Scientist: The target is an outer membrane protein beta-barrel domain-containing protein from Sphingobacterium: MTATNKIIVGMVFLLISLQSHAQRALEKRNGTFNLNYQFNFTDDSETKNNASSGQSIVVNRSFTIDRLLSLAPAVNYTFLQDYKRAHNFSLGADALLYPLHLISILKEEDYDPVKDKYFMSLGYYKTLNNGGINSIFNMNFYVFTFAIGNQLKISPTIGASFYKQKERDIEDLNFYNIGLNFRF

The starting design is a 93-residue minibinder: SDDDDEADERLKRAAAPLSAALTKALKDPGLSPKDRKAVRYYRRQARGLEKGDEIYPFDGIAMVFKSEKWMGSDNPDLRAAGVPIADVIEAAL

Predicted structure:
Amino acid sequence: MTATNKIIVGMVFLLISLQSHAQRALEKRNGTFNLNYQFNFTDDSETKNNASSGQSIVVNRSFTIDRLLSLAPAVNYTFLQDYKRAHNFSLGADALLYPLHLISILKEEDYDPVKDKYFMSLGYYKTLNNGGINSIFNMNFYVFTFAIGNQLKISPTIGASFYKQKERDIEDLNFYNIGLNFRF
Amino acid sequence: SDDDDEADERLKRAAAPLSAALTKALKDPGLSPKDRKAVRYYRRQARGLEKGDEIYPFDGIAMVFKSEKWMGSDNPDLRAAGVPIADVIEAAL
Repeated sequence: MTATNKIIVGMVFLLISLQSHAQRALEKRNGTFNLNYQFNFTDDSETKNNASSGQSIVVNRSFTIDRLLSLAPAVNYTFLQDYKRAHNFSLGADALLYPLHLISILKEEDYDPVKDKYFMSLGYYKTLNNGGINSIFNMNFYVFTFAIGNQLKISPTIGASFYKQKERDIEDLNFYNIGLNFRF
Repeated sequence: SDDDDEADERLKRAAAPLSAALTKALKDPGLSPKDRKAVRYYRRQARGLEKGDEIYPFDGIAMVFKSEKWMGSDNPDLRAAGVPIADVIEAAL
């Protein structure tokens, strides 16, 4: 079987998983509610829009596809400092990726829930209101996880955010971000 | 639904020959430590499938690669296990 056929088989399994709803060797991750607060910043004061900073709240609910991957429909509110049409309400999704589980698959090791503590997210959101941002691409790394009891996990986050503005022929806004993730 | 129940039973039926082939392969004193670890790993997965577990996408991809590697192996017990892996993948699709 060629490498192309192996990829096609994997895509078919992915489609089947989406149709059948997420299944539950991984039940603790399925249905998890995430609240993310992030401060977005850059030192580039030369941007045409003078948006040097912002704050985002991202709320999502994860649906587990695999130990390696969860998909999470999301809402994103972003306020941009010193920016015309500063309020941006966006709808999209996050992909949650678990690199330690990828290593476990490659080493042919069983699922270990301790490895759920280390993950990253890639998010894409499209603005629904009259805010100045057309779309947002967000990257977060969840540096480590603090568990408070059985019900709350907190992670500091670092990452990057890329904002496409609605106005044509204008540069994207690029931010670093730092923040906190709360998982219920 | 009736269709989901039939697919589940088809997968469970395909997993039993895989579990048996991997159990037989574990008795082979000629397995390398790496191959023995892999056989144990896929045997645990096959037993889970017999109990109604599903194949996650990245585990399915890993099974496709392993099936091809084992069917080309010099070890006849690994070759024998490669065929039922392919049957499990087919049943899951």

How does it sit?

Colleague: Its third helix lies against the target's N-terminal helix, around Gly10 and Phe13, and reaches target Asp66 and Leu68. Its second helix meets the target's acidic loop, Glu108 to Asp110. All structures and outcomes here are computed predictions, with no experimental check.

Scientist: Binder Glu68 forms a salt bridge with target Lys6 and a hydrogen bond to the backbone of target Met1. What does Glu68→Gln do to binding?

Colleague: It weakens predicted binding. Gln68 still touches Met1 and hydrogen-bonds to Lys6, but the salt bridge and backbone bond disappear, which probably matters in this pose. The starting design remains the template, the best so far, on which each mutant is built.

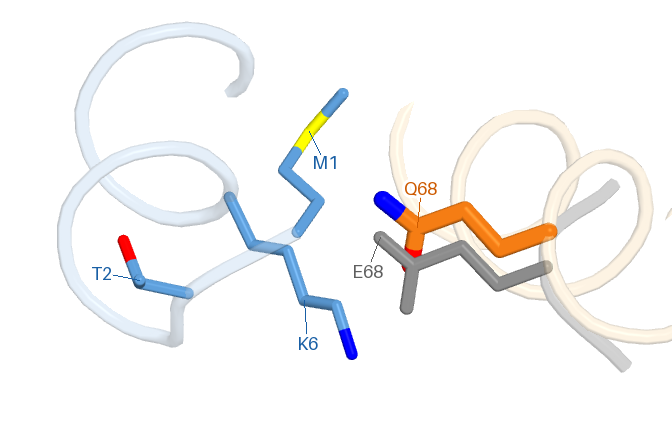
Glu68→Gln near target Met1 and Lys6, with the old side chain gray, the new one orange and target residues blue. Here and below, any dashes link polar atoms that lie close in one sampled model; the text counts only contacts that most of the models share.

Scientist: Binder Tyr56 touches target Leu26 and Asp66 and hydrogen-bonds to the target backbone at Arg24 and Ala25. Binder Ala92 meets target Phe13, while Glu6 has no steady partner. Any binding penalty from Glu6→Asp, Tyr56→Ser and Ala92→Leu?

Colleague: Yes, a large predicted penalty, with no reliable pose. Losing the tyrosine ring is a plausible cause, but the substitutions can't be separated.

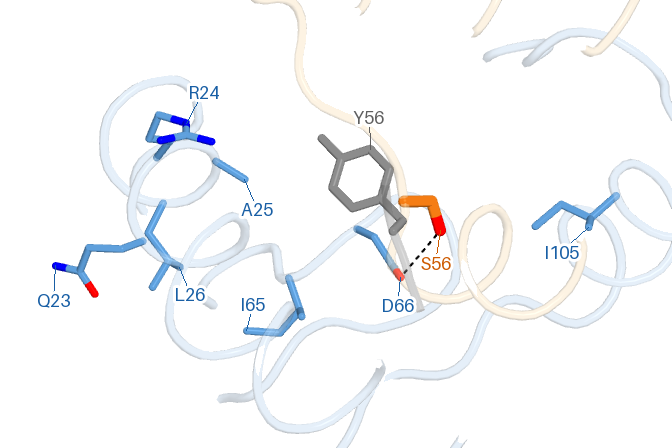
Tyr56→Ser with target Arg24, Ala25, Leu26 and Asp66.

Scientist: Binder Asp59 pairs with target Arg67, and Ile61 rests against target Gly10. Is Asp59→Gln with Ile61→Leu a gain, a loss or neutral for binding?

Colleague: A predicted gain, making this the template. Leu61 stays on Gly10, while Gln59 gives up the salt bridge and grazes target Ile105. The binder shifts, bringing its Phe58 against target Leu102 and Ile105. That nonpolar packing may help, though neither substitution can take the credit alone.

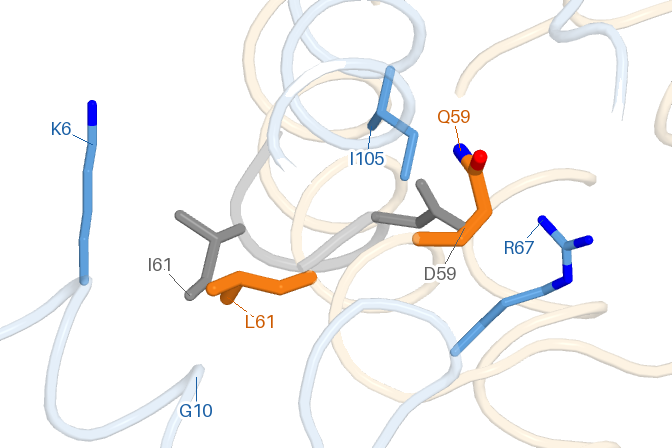
Ile61→Leu and Asp59→Gln with target Gly10, Arg67 and Ile105.

Scientist: Binder Phe58 now sits among target Leu68, Leu102, Ile105 and Leu106, and binder Tyr41 lies against target Glu108 and Glu109. What do Tyr41→Lys and Phe58→His do?

Colleague: They sharply weaken predicted binding, leaving the placement uncertain. A polar histidine probably suits those greasy neighbours poorly, although removing the tyrosine could also contribute.

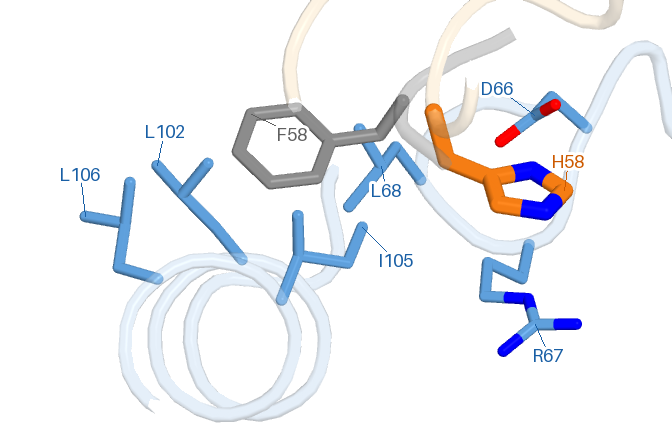
Phe58→His with target Leu68, Leu102, Ile105 and Leu106.

Scientist: Beside Tyr41 on that acidic loop, binder Arg44 forms a salt bridge with target Asp110. Binder Ala92 just brushes target His21. Any penalty from Tyr41→Gly, Arg44→Gln and Ala92→Phe?

Colleague: Yes, a heavy one in the prediction, and no dependable pose. The second helix loses a ring and a complementary charge, and glycine may loosen the helix itself. The added phenylalanine's role is unclear.

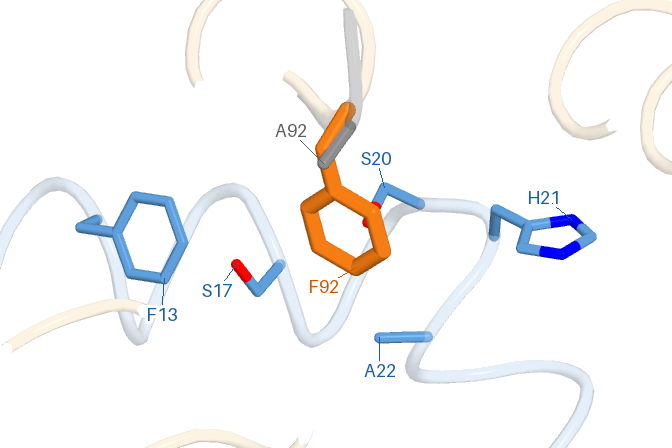
Ala92→Phe, laid onto the template's pose, near target Phe13, Ser17 and His21.

Scientist: Binder Asp4 pairs with target Arg24, Ala38 grazes target Glu108, and Tyr56 lies against target Leu26 and Arg67. How would you label Asp4→Glu, Ala38→Met and Tyr56→Ile?

Colleague: A large predicted loss, without a trustworthy complex. Branched isoleucine may be a poor stand-in for a flat ring, but the other substitutions could share the blame.

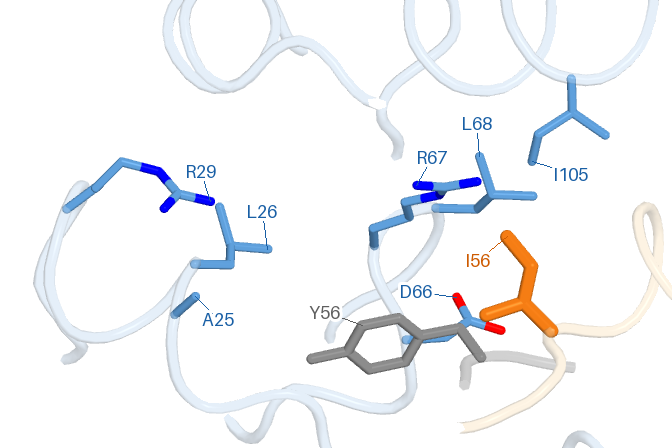
Tyr56→Ile with target Leu26, Asp66 and Arg67.

Scientist: Binder Ala38 only skims target Glu108, and binder Val39 and Pro84 make no lasting contact. What do Ala38→Ser, Val39→Ala and Pro84→Ala do?

Colleague: They strengthen predicted binding, and all three enter the template. Ser38 hydrogen-bonds to Glu108. Binder Phe58 moves from target Leu102 and Ile105 onto target Asp66, and binder Lys37 loses its salt bridge to target Glu109. The small hydroxyl plausibly suits the carboxylate, though removing proline might also steady the fourth helix.

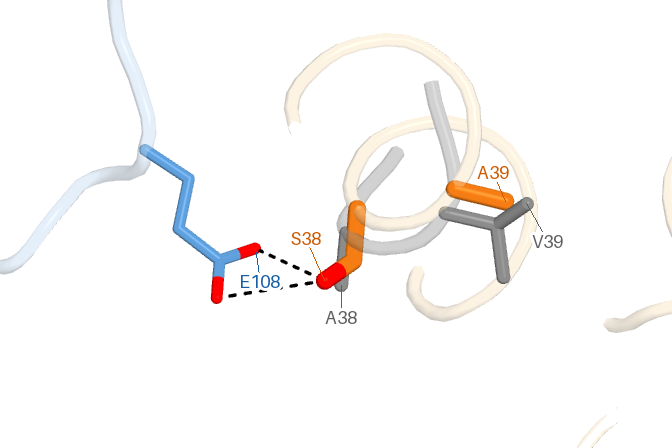
Ala38→Ser and Val39→Ala with target Glu108.

Scientist: Binder Gln59 grazes target Ile105, Lys66 pairs with target Glu108, and Ala92 now lacks a steady partner. Any penalty from Gln59→Val, Lys66→Asn and Ala92→Tyr?

Colleague: Yes, a large one is predicted. Val59 meets Ile105 and Tyr92 lies against target Phe13 and Ser17, but Asn66 hardly reaches Glu108. Binder Phe58 also loses its backbone hydrogen bond to target Asp66. The extra packing apparently can't repay those polar losses.

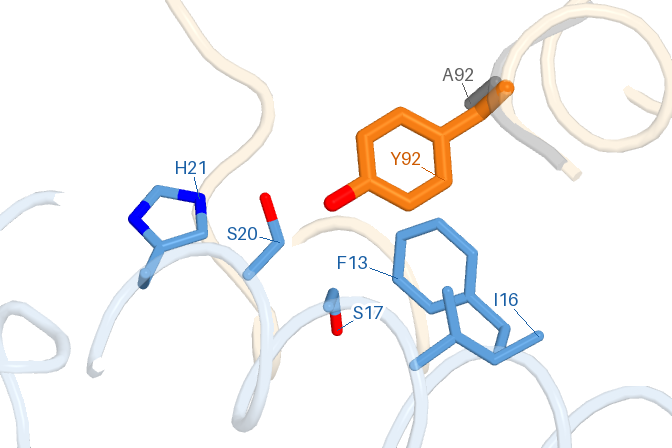
Ala92→Tyr near target Phe13 and Ser17, with the old binder laid onto the new pose.

Scientist: Binder Tyr56 rests on target Asp66 and Arg67, while binder Gly60 has no steady contact. Gain, loss or neutral for Tyr56→Asp with Gly60→Leu?

Colleague: A large computed loss. Asp56 keeps both neighbours but puts a negative charge beside Asp66, and Leu60 finds no partner. The pose shifts and binder Phe58 loses its backbone bond. Charge repulsion is a likely contributor.

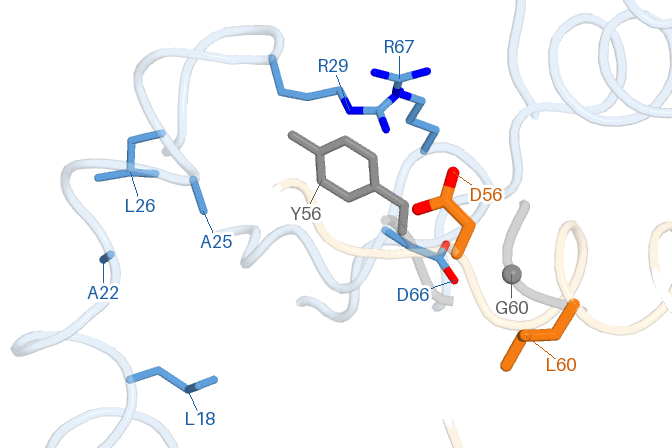
Tyr56→Asp and Gly60→Leu with target Asp66 and Arg67.

Scientist: In the current template, binder Glu68 has no stable hold on the target. What does Glu68→Gln do here?

Colleague: It strengthens predicted binding and joins the template. Gln68 touches target Lys6 and hydrogen-bonds to its backbone. Binder Leu61 gains contact with target Leu14, and binder Phe65 with target Gly10. The same substitution hurts the starting design, but here there is no salt bridge to sacrifice, which probably explains the reversal.

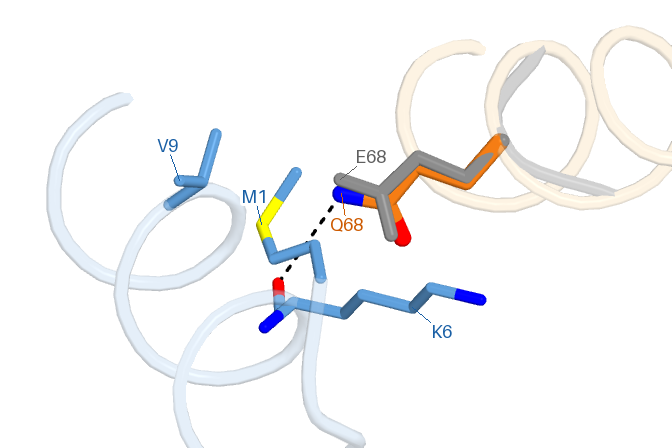
Glu68→Gln near target Met1, Lys6 and Val9, with the old binder laid onto the new pose.

Scientist: Binder Phe58 nestles against target Leu14, Asp66 and Leu68, its backbone bonded to Asp66. Any penalty from Phe58→Tyr?

Colleague: Yes, a large predicted penalty. Tyr58 keeps the backbone bond and adds a hydrogen bond to target Arg67, but leaves Leu14. Binder Leu61 also comes off target Gly10 and Met11. Accommodating the hydroxyl seems to disturb packing along the target helix.

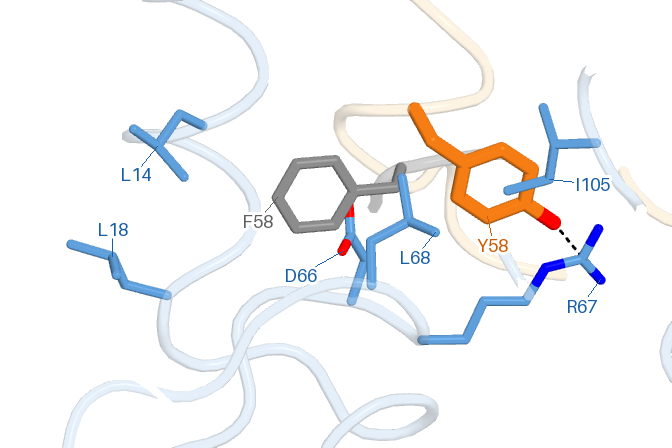
Phe58→Tyr with target Leu14, Asp66, Arg67 and Leu68.

Scientist: Binder Arg44 pairs with target Asp110, and Leu61 covers target Gly10, Met11 and Leu14. Which label fits Arg44→Asn with Leu61→Ser?

Colleague: Loss, by a wide predicted margin, and no pose is convincing. Short polar side chains probably replace neither the salt bridge nor the hydrophobic cover, and either could be responsible.

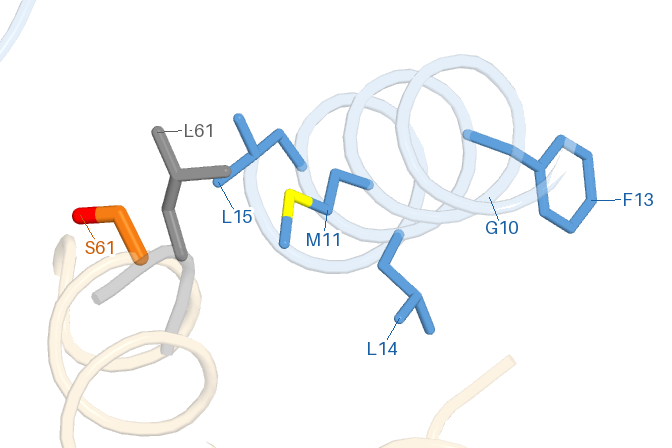
Leu61→Ser with target Gly10, Met11 and Leu14.

Scientist: Binder Glu54 pairs with target Arg24, Gly60 brushes target Phe13, and Leu93 touches target Phe13 and Ile16. What do Glu54→His, Gly60→Asp and Leu93→Tyr do?

Colleague: They greatly weaken modelled binding, with no clear placement. A lost salt bridge, a charge beside Phe13 and a bulkier terminal residue are all possible reasons.

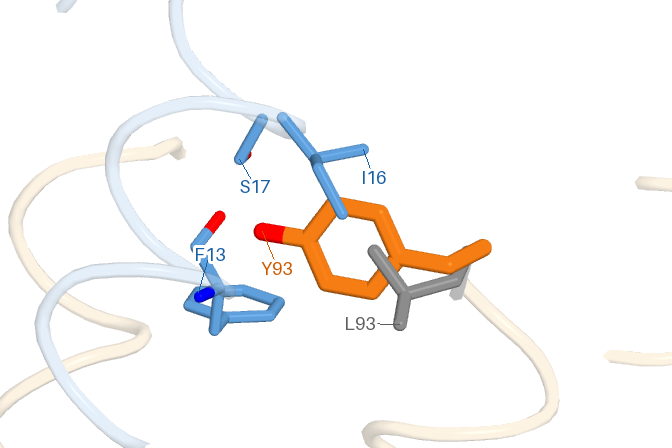
Leu93→Tyr, laid onto the template's pose, near target Phe13, Ile16 and Ser17.

Scientist: Binder Tyr42 scarcely reaches target Glu108. Any penalty from Tyr42→Trp?

Colleague: Yes, a steep one is predicted, even though Trp42 hydrogen-bonds to Glu108 and other contacts appear. Hydrogen bonds vanish between binder Lys37 and target Lys107, and between binder Ile55 and target His21. The larger ring may nudge the binder off better contacts.

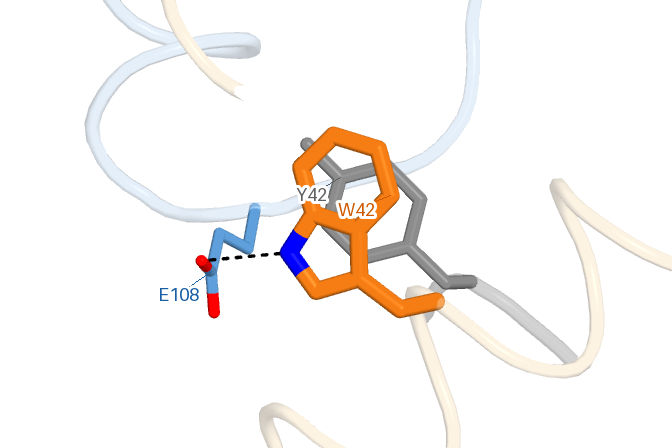
Tyr42→Trp with target Glu108.

Scientist: Back to binder Phe58, against target Leu14, Asp66 and Leu68. Is Phe58→Gln a gain, a loss or neutral?

Colleague: A large predicted loss, with no reliable pose. Together with the tyrosine and histidine mutants, this suggests the site needs a fully nonpolar side chain.

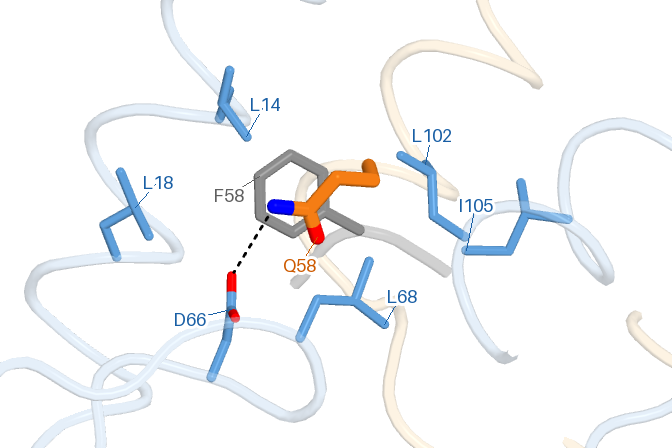
Phe58→Gln with target Leu14, Asp66 and Leu68.

Scientist: Binder Lys37 hydrogen-bonds to the backbone of target Lys107, Ile55 bonds through its own backbone to target His21, and Ile89 touches target Phe13. What do Lys37→Arg, Ile55→Leu and Ile89→Val do?

Colleague: They strengthen predicted binding, giving a new template. Each keeps its predecessor's contact, and binder Glu54 gains a hydrogen bond to His21. That may help, but such similar contacts don't fully explain the improvement.

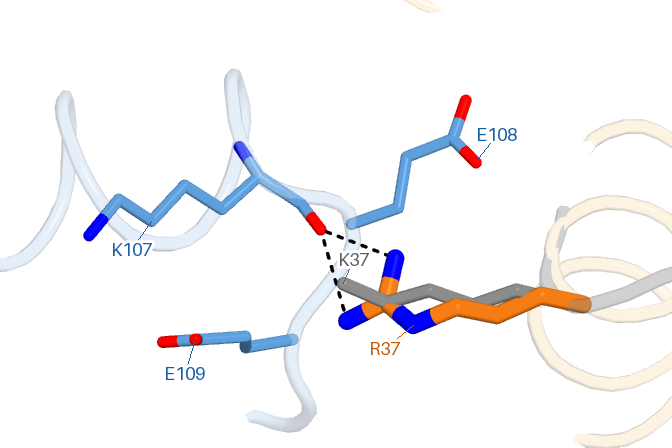
Lys37→Arg with target Lys107, Glu108 and Glu109.

Scientist: Which design is best overall?

Colleague: That latest template, which has a confident modelled interface and is predicted to bind far better than the start. It carries Lys37→Arg, Ala38→Ser, Val39→Ala, Ile55→Leu, Asp59→Gln, Ile61→Leu, Glu68→Gln, Pro84→Ala and Ile89→Val.

Its sequence is: SDDDDEADERLKRAAAPLSAALTKALKDPGLSPKDRRSARYYRRQARGLEKGDELYPFQGLAMVFKSQKWMGSDNPDLRAAGVAIADVVEAAL

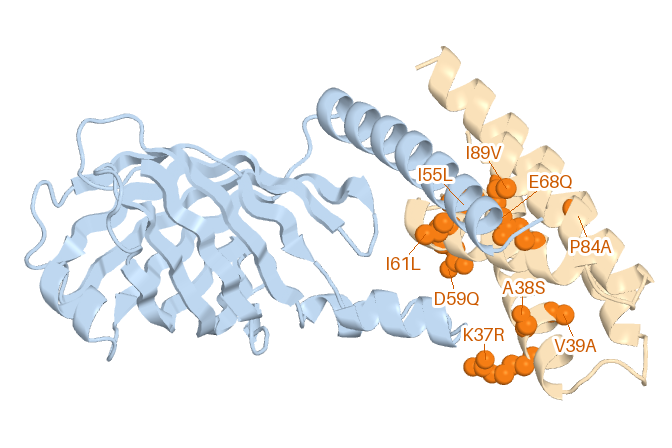
The final complex, with the target pale blue, the binder pale orange and side chains that differ from the start as orange spheres.

Scientist: So what does this target want from a binder?

Colleague: The predictions favor a nonpolar centre: binder Phe58 against target Leu14 and Leu68, with its backbone bonded to target Asp66, and binder Leu61 over target Gly10, Met11 and Leu14. Binder Val64, Val89 and Leu93 surround target Phe13, while binder Tyr56 lays a ring against target Asp66 and Arg67.

Along the target's acidic loop, they favor positive charges at binder Arg44 and Lys66, a small hydrogen-bond donor at Ser38 and a ring at Tyr41. Binder Arg37 and, in this pose, Gln68 bond to the target backbone. Phe58 has the firmest support, since most other positions change only in groups.

They disfavor polar groups at binder position 58, tryptophan at 42 and, less certainly, negative charge near target Asp66 or Phe13. Avoid adding a contact at the expense of existing backbone hydrogen bonds or hydrophobic packing.